Mutating a nanobody against D,D-heptose 1,7-bisphosphate phosphatase

The target is D,D-heptose 1,7-bisphosphate phosphatase: MKEAAVKLLILDRDGVINEDRPDFVKSPDEWLPIPGSLEAVSELSRAGYLLVVATNQSAIGRGIFDMATLNAIHAKLHRSVAESGGHIDAIFFCPHAPDAGCACRKPLPGMVLDIAKRFHVAPADCLMVGDSLRDLQAVSAVGGKPLLVRTGNGAKTEAKGDLPAGTQVFDNLAAVAQWLLHRPHPDAPARDAA

The starting nanobody, numbered sequentially like the target: QVQLVESGGGLVRTGGSLRLSCAASGSIFRRSIFKWYRQAPGLQREWIATIFPEFPNVYASSVEGRFTGSRENEETVYLYLNNLEPEDTAVYYCEVLDPRTTRNYWGQGTQVTVSS

The predicted pose of the binder on its target:
Amino acid sequence: MKEAAVKLLILDRDGVINEDRPDFVKSPDEWLPIPGSLEAVSELSRAGYLLVVATNQSAIGRGIFDMATLNAIHAKLHRSVAESGGHIDAIFFCPHAPDAGCACRKPLPGMVLDIAKRFHVAPADCLMVGDSLRDLQAVSAVGGKPLLVRTGNGAKTEAKGDLPAGTQVFDNLAAVAQWLLHRPHPDAPARDAA
Amino acid sequence: QVQLVESGGGLVRTGGSLRLSCAASGSIFRRSIFKWYRQAPGLQREWIATIFPEFPNVYASSVEGRFTGSRENEETVYLYLNNLEPEDTAVYYCEVLDPRTTRNYWGQGTQVTVSS
Repeated sequence: MKEAAVKLLILDRDGVINEDRPDFVKSPDEWLPIPGSLEAVSELSRAGYLLVVATNQSAIGRGIFDMATLNAIHAKLHRSVAESGGHIDAIFFCPHAPDAGCACRKPLPGMVLDIAKRFHVAPADCLMVGDSLRDLQAVSAVGGKPLLVRTGNGAKTEAKGDLPAGTQVFDNLAAVAQWLLHRPHPDAPARDAA
Repeated sequence: QVQLVESGGGLVRTGGSLRLSCAASGSIFRRSIFKWYRQAPGLQREWIATIFPEFPNVYASSVEGRFTGSRENEETVYLYLNNLEPEDTAVYYCEVLDPRTTRNYWGQGTQVTVSS
């Protein structure tokens, strides 16, 4: 029996779902949704997408805040998404400082590979939305498709150029959602012949 | 300034094999990621393989089981192309990415032609 194609979208957190901060998001009060992002998450969730966050959170490894703080921020994220009628299926994060030598900090693909394994998706079938080159390179490294949004640092990322081959650019997460929901199903399957 | 040079392309019959190499002409970070692409005439460049220093390599479904990547040292990677088919005819390119800086470099490509 062939399994149905999984609708999976990997999302960066800062600059995609919520406003980015140059000095880190350090509390729930500093976590502020980008206009339209919660609605986009809700639309995608109700359309059957598995939505997984992959975020670099080096503030933990730098000693700026702890896991209790990160958990409180993510509780607000989950609550805000739920109030808009959607849900986030999982949050993956890298807590390490940039020079820690870990395998999970983007642009290394560790989180993308773990997500792909967890949700039974080939790494090359992953879609990832980000606002920085690190996001695009992480998914591109495993053959997946990078989606750049211009929110957060995204306009600067686009202007610098040298985006991974096949990168598609959008104004914001809402535009990504519109694109995903109005395109042909990526795996229009023979499986319907059951 | 880093330069990548691909080599090992050529003409081969269907079912044949080739070994491509990609060598950097300067110092690169030992944990850099090498990627292989190909571009057939009139088509977009296609990712085919990523060679990691510390993860299993990942391959596009179109080449999985036929192509194998390996890393000889920090500056040189290979791509072994086996059971070649006419559809594999393309210019093959490598890219290296430094994960610390997000900086990347491209090679000029090497032509692979597979005859029936």

All structures here are computed rather than measured, so every effect on binding is a prediction.

What does E54->K do in the nanobody's CDR2, where the glutamate has no steady contact with the target? Computed binding goes down, and the starting design remains the template for the next step. The lysine finds no partner either, and the nanobody's R31 loses its hydrogen bond to the backbone of target C102, which may explain the drop.

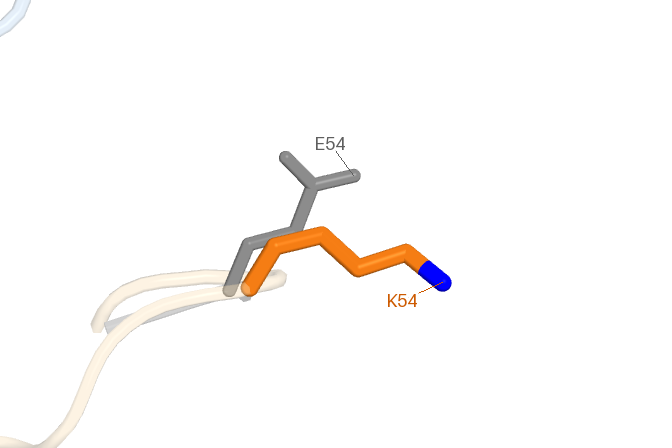
E54->K, with no target residue near enough to draw; close-ups show old side chains in gray, new ones in orange and target residues in blue. Here and below, any dashes link polar atoms that lie close in one sampled model; the discussion ignores those that don't recur across predictions.

How do R31->L, T102->E and N104->S fare together? R31 in CDR1 hydrogen bonds to target C102. In CDR3, T102 lies against the target's L133, R134 and Q137, and N104 grazes its D162. The trio is predicted to stabilize the complex and becomes the template. L31 rests on the target's G101 and L108, while S104 makes no steady contact. E102 keeps a backbone hydrogen bond to target Q137 and forms a salt bridge with R134, although the nanobody's P99 and R100 lose their backbone bonds to that arginine. The nonpolar contact and the charge pair could each contribute.

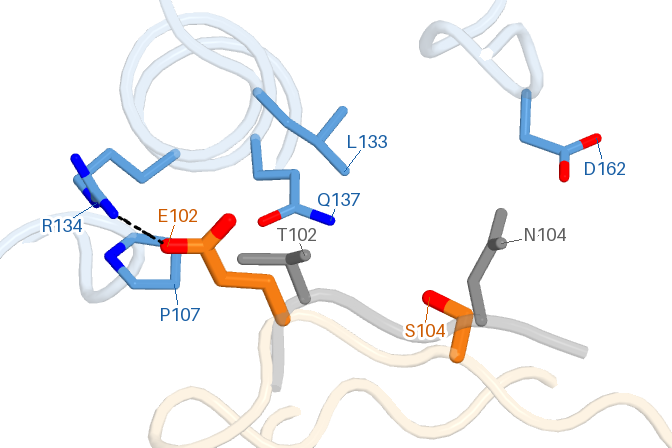
T102->E and N104->S with target P107, L133, R134, Q137 and D162.

What if E54->K is paired with F55->L? E54 now brushes target A103, and F55 covers the target's A103, P109, G110 and L113. The modelled interaction gets stronger, and both mutations enter the template. K54 hydrogen bonds to the backbone of target G101, and L55 retains the patch apart from G110. Since the lysine was unfavorable alone, either the leucine or the changed surroundings probably matter.

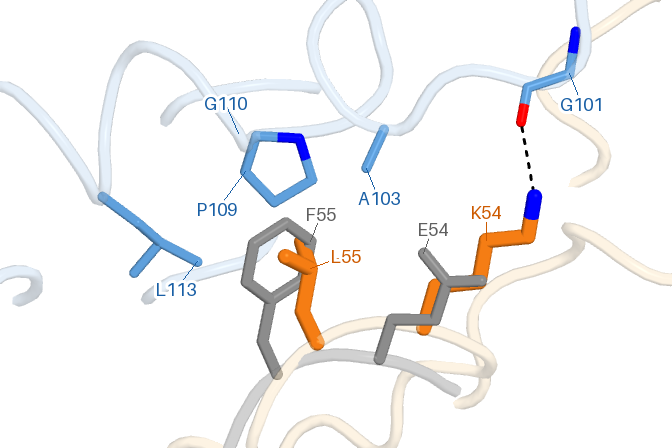
F55->L and E54->K with target G101, A103, P109, G110 and L113.

What follows from F52->L, at a CDR2 ring that leans on target P109? It is expected to enhance affinity greatly and is carried forward. L52 still meets P109, and its neighbors gain contacts: P53 with target L108 and L55 with target G110. The nanobody's P99 gives up L108. The smaller side chain plausibly lets CDR2 settle more closely onto the surface.

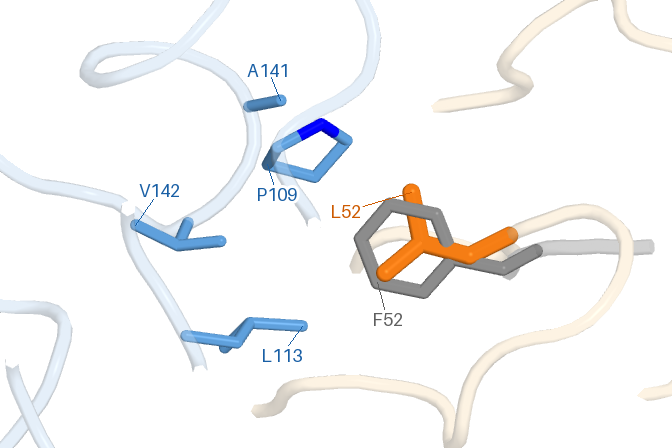
F52->L with target P109, L113, A141 and V142.

How does CDR3 take P99->D, where the proline sits against target P107? Computed binding falls sharply, so the proline stays. D99 still touches P107 and forms a salt bridge with target R134, but the nanobody's E102 loses its contact with L133 and its backbone bond to Q137. Proline restricts backbone motion, and the loop shape it supports may be worth more than another charge pair.

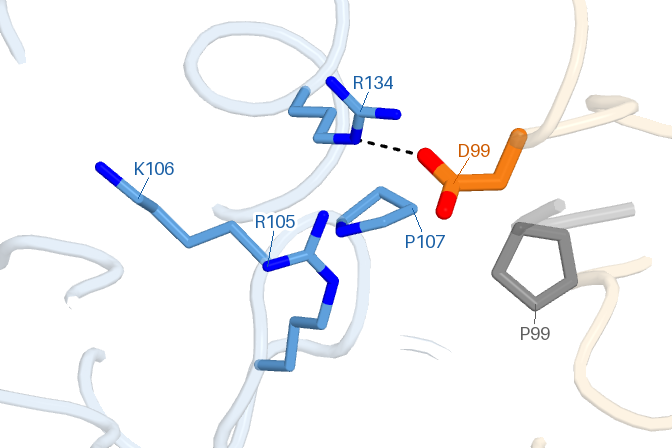
P99->D with target R105, K106, P107 and R134.

What about F29->H, I33->V and P53->A? In CDR1, F29 has no steady partner and I33 lies on the target's L108 and A141; P53 also meets L108. Predicted affinity is about the same, and the template is kept. H29 and A53 make no steady contact, and V33 only skims the isoleucine's partners. New contacts elsewhere, including the nanobody's P99 with target L108, may compensate.

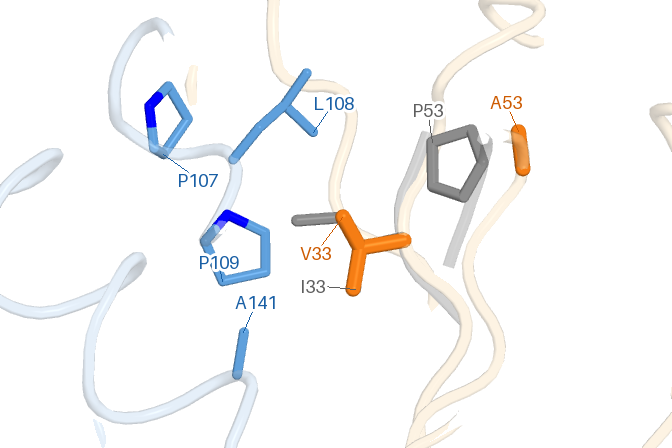
I33->V and P53->A with target P107, L108, P109 and A141.

Where do R30->K, L55->F and P99->E lead? R30 in CDR1 grazes target G101, L55 covers the patch around target P109, and P99 meets target P107. The set is computed to be highly unfavorable and is dropped. K30 has no steady partner, F55 misses P109, and E99 stays on P107 without a salt bridge. Losing the proline is a suspect, given the previous acidic replacement, but the restored ring may also cost something.

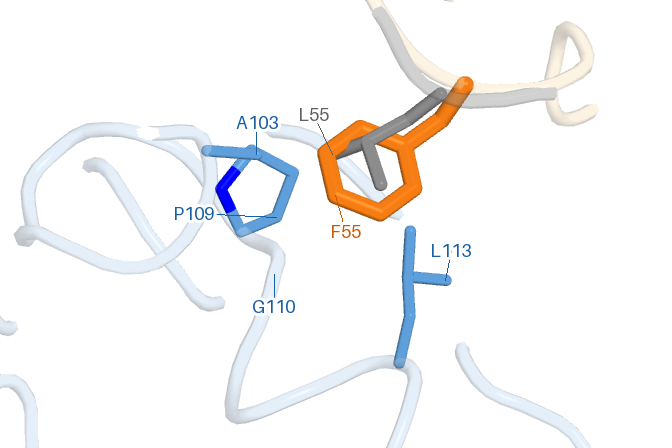
L55->F with target A103, P109, G110 and L113.

What happens with L52->F, L97->A and P99->N, whose current residues touch the target's P109, Q137 and P107 respectively? They are predicted to destabilize the complex severely and are not kept. No reliable binding arrangement emerges, so the new contacts are unknown. Undoing the favorable leucine while removing the proline could account for it.

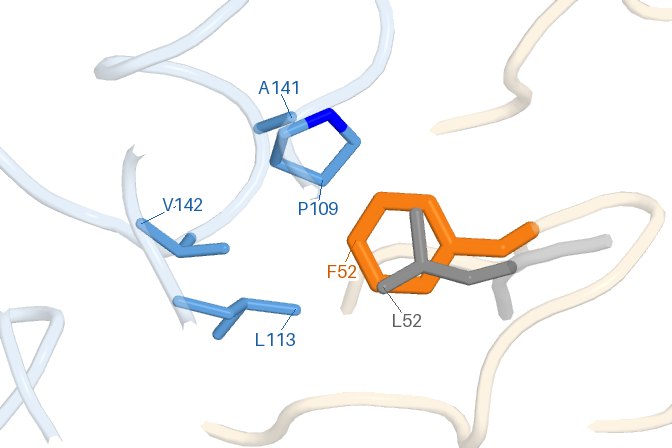
L52->F with target P109, L113, A141 and V142.

How do P53->A, K54->E and R103->K compare with the template? P53 meets target L108, K54 bonds to the backbone of target G101, and R103 in CDR3 has no steady partner. Computed binding holds level, and the template stands. A53 and K103 make no steady contact, while E54 merely brushes the target's G101 and A103. The lysine's hydrogen bond thus seems dispensable here.

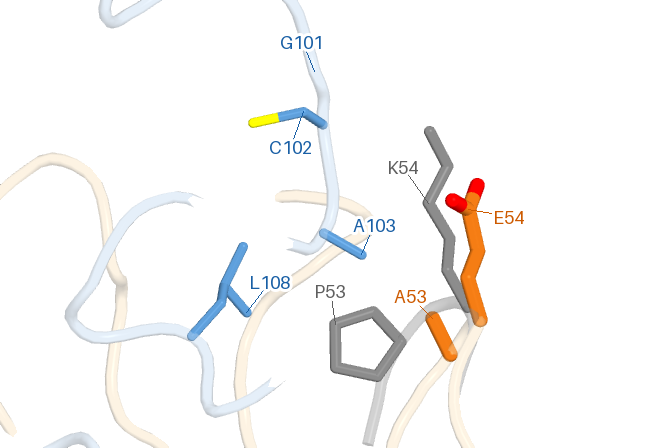
K54->E and P53->A with target G101, C102, A103 and L108.

What is the effect of I33->W with L55->K? I33 touches the target's L108 and A141, and L55 spans its A103, P109, G110 and L113. The modelled interaction gets much weaker, and the pair is discarded. W33 reaches the target's P107 and P109 as well. K55 forms a salt bridge with target D114 but keeps only L113 of the old patch, probably a poor trade on such a nonpolar surface.

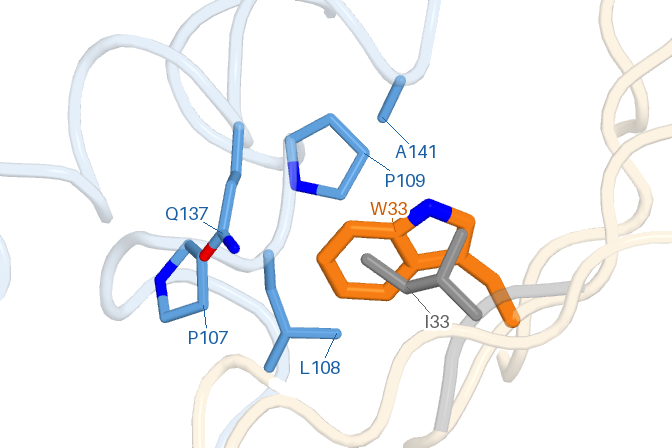
I33->W with target P107, L108, P109, Q137 and A141.

And if I33->W comes with R30->L, replacing the arginine that grazes target G101? This is expected to reduce affinity, so the template is unchanged. L30 has no steady contact, and W33 adds target P107 to the isoleucine's L108 and A141. Both tryptophan variants lose ground, suggesting that the ring is too bulky, though neither tests it alone.

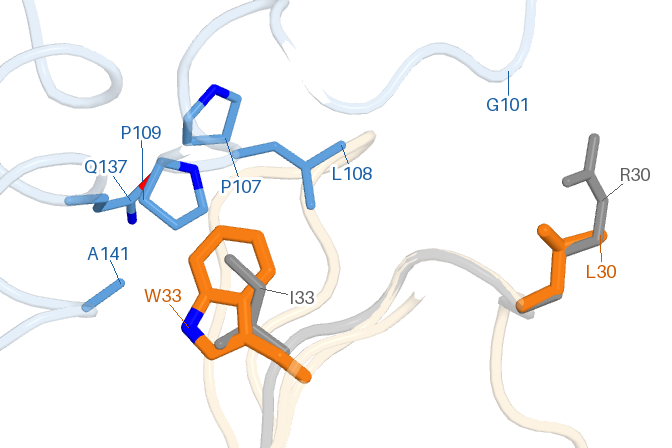
I33->W and R30->L with target G101, P107, L108, P109, Q137 and A141.

What do L31->F and L97->M bring? L31 rests on the target's G101 and L108, and L97 in CDR3 on its Q137. Computed binding goes down, and both leucines stay. M97 extends to target P107, but F31 leaves G101 and hardly reaches L108. The rigid ring may fit this spot less well than an aliphatic chain.

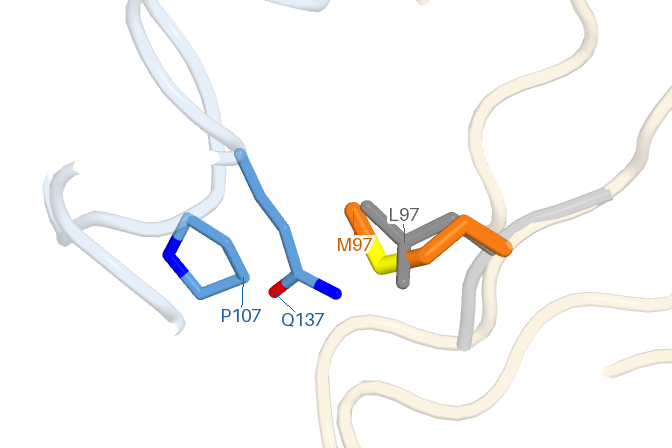
L97->M with target P107 and Q137.

How does CDR2 respond to T50->A and V58->L? T50 sits against target A141 and hydrogen bonds to its backbone, while V58 meets target V142. The pair is computed to be unfavorable and is left behind. L58 gains target L113, but A50 only grazes A141. Alanine has no hydroxyl to make the hydrogen bond, a likely source of the loss.

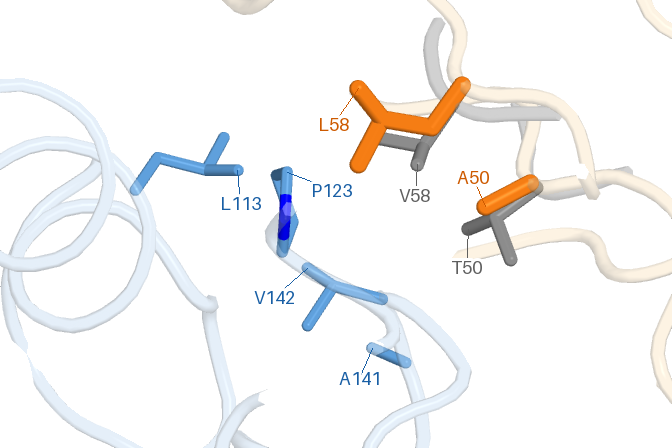
V58->L and T50->A with target L113, P123, A141 and V142.

What does L97->V do alone, given the leucine's contact with target Q137? The modelled interaction is essentially unchanged, and the template keeps leucine. The shorter valine scarcely reaches Q137, so close packing there appears to contribute little.

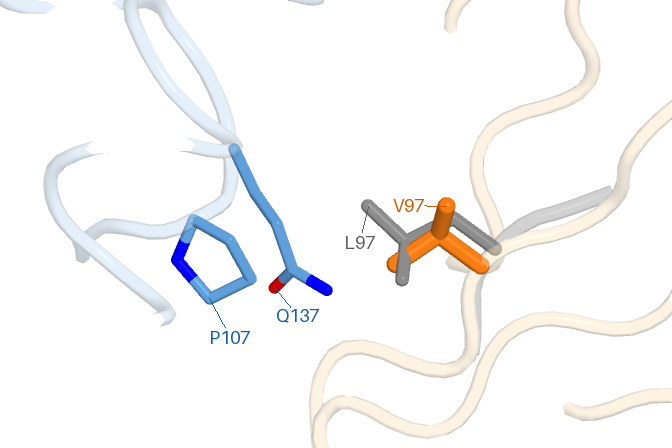
L97->V with target P107 and Q137.

What comes of L31->K and V58->Y, replacing residues that touch the target's G101 and L108, and its V142, respectively? A large drop in affinity is predicted, and neither is adopted. K31 hydrogen bonds to the backbone of G101 but abandons L108, and the nanobody's K54 loses its own bond to G101. Y58 adds the target's L113 and P123. Lost nonpolar contact, crowding by the tyrosine, or both could be responsible.

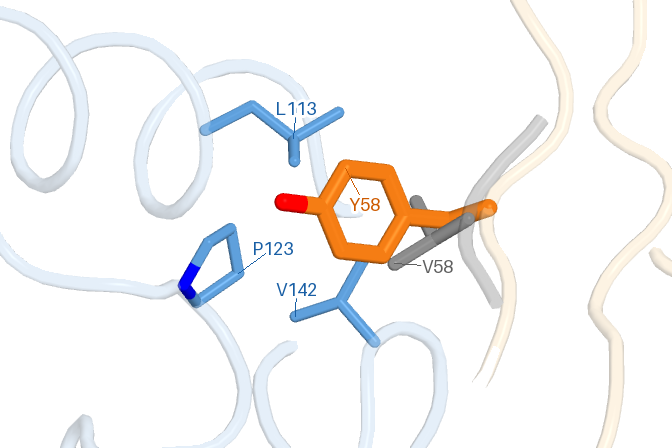
V58->Y with target L113, P123 and V142.

How about L31->M and I33->V, where both current residues touch target L108, with L31 also on G101 and I33 on A141? Computed binding hardly moves, and the template remains. M31 preserves the leucine's contacts, while V33 touches its partners only lightly. A flexible nonpolar chain appears to serve at position 31 about as well as leucine.

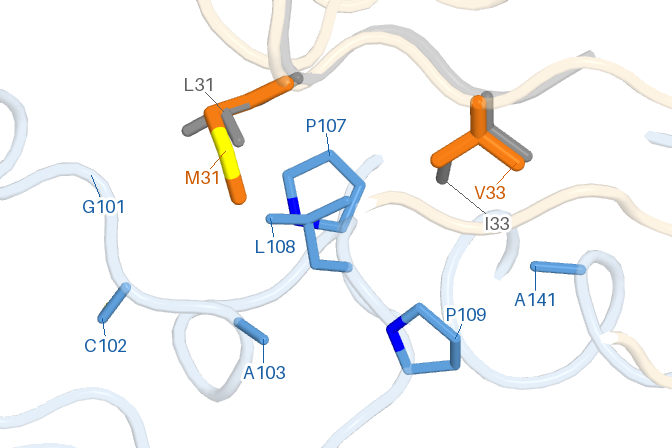
L31->M and I33->V with target G101, C102, A103, P107, L108, P109 and A141.

What results from I33->N, T50->K and E102->I? I33 lies on the target's L108 and A141, T50 bonds to its A141, and E102 pairs with its R134. The combination is predicted to destabilize the complex greatly and is set aside. The nanobody cannot be placed with confidence, so any explanation is tentative. The mutations put polar groups beside nonpolar residues and remove the acid needed for the salt bridge.

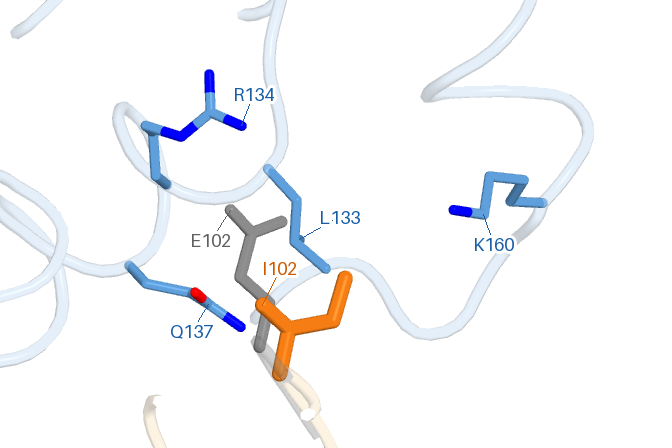
E102->I, laid onto the template's pose, with target L133, R134, Q137 and K160.

Does I33->L alter things, given the isoleucine's contacts with the target's L108 and A141? Expected affinity stays about the same, and isoleucine is retained. L33 lightly touches both residues and target P109. As with valine, a modest aliphatic side chain seems sufficient.

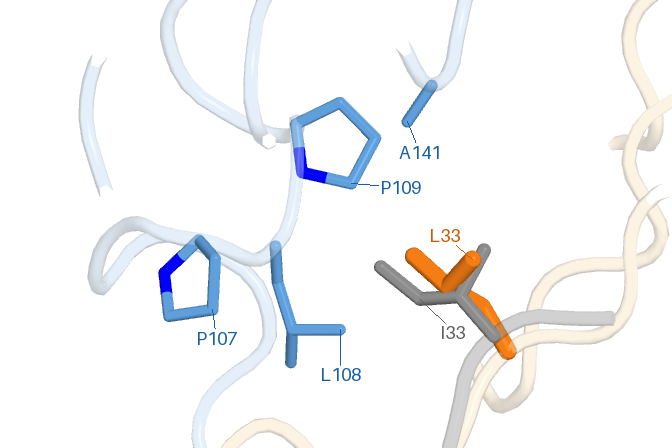
I33->L with target P107, L108, P109 and A141.

The best design is therefore the template reached at step four, carrying R31->L, F52->L, E54->K, F55->L, T102->E and N104->S. It is predicted to bind far more strongly than the start, with a confidently modelled interface.

Its sequence is: QVQLVESGGGLVRTGGSLRLSCAASGSIFRLSIFKWYRQAPGLQREWIATILPKLPNVYASSVEGRFTGSRENEETVYLYLNNLEPEDTAVYYCEVLDPRTERSYWGQGTQVTVSS

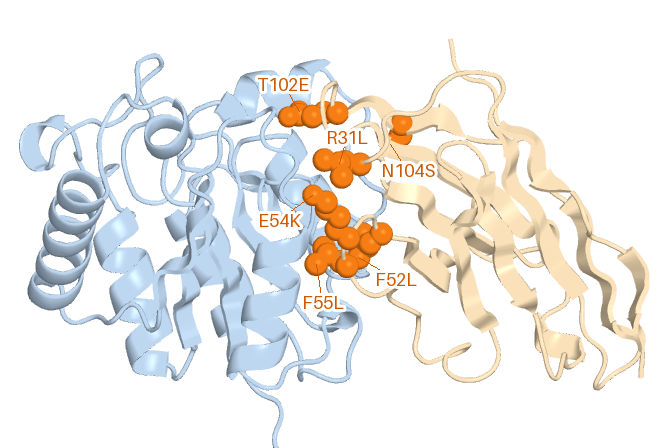
The final complex, with the target pale blue, the nanobody pale orange and side chains that differ from the start as orange spheres.

What does this target want from a binder? The predictions favor medium-sized nonpolar side chains over its L108, P109 and L113: leucine at nanobody position 52, the clearest single gain, leucine at 55, leucine or methionine at 31, and isoleucine, leucine or valine at 33. They also favor keeping P99 against target P107, T50 bonded to the backbone of target A141, and E102 paired with target R134, though the last two were only changed alongside other mutations. The nanobody's K35 and W47, never varied, contact the target's S140 and its V142 and G143 respectively, with V58 also on V142. Positions 53, 54 and 97 look more forgiving.

The predictions argue against phenylalanine at 52 and against replacing P99. With less certainty, they disfavor bulky rings at 31, 33 and 58, and lysine at 31 or 55. An added salt bridge or a wider contact does not raise computed binding when the existing fit is lost.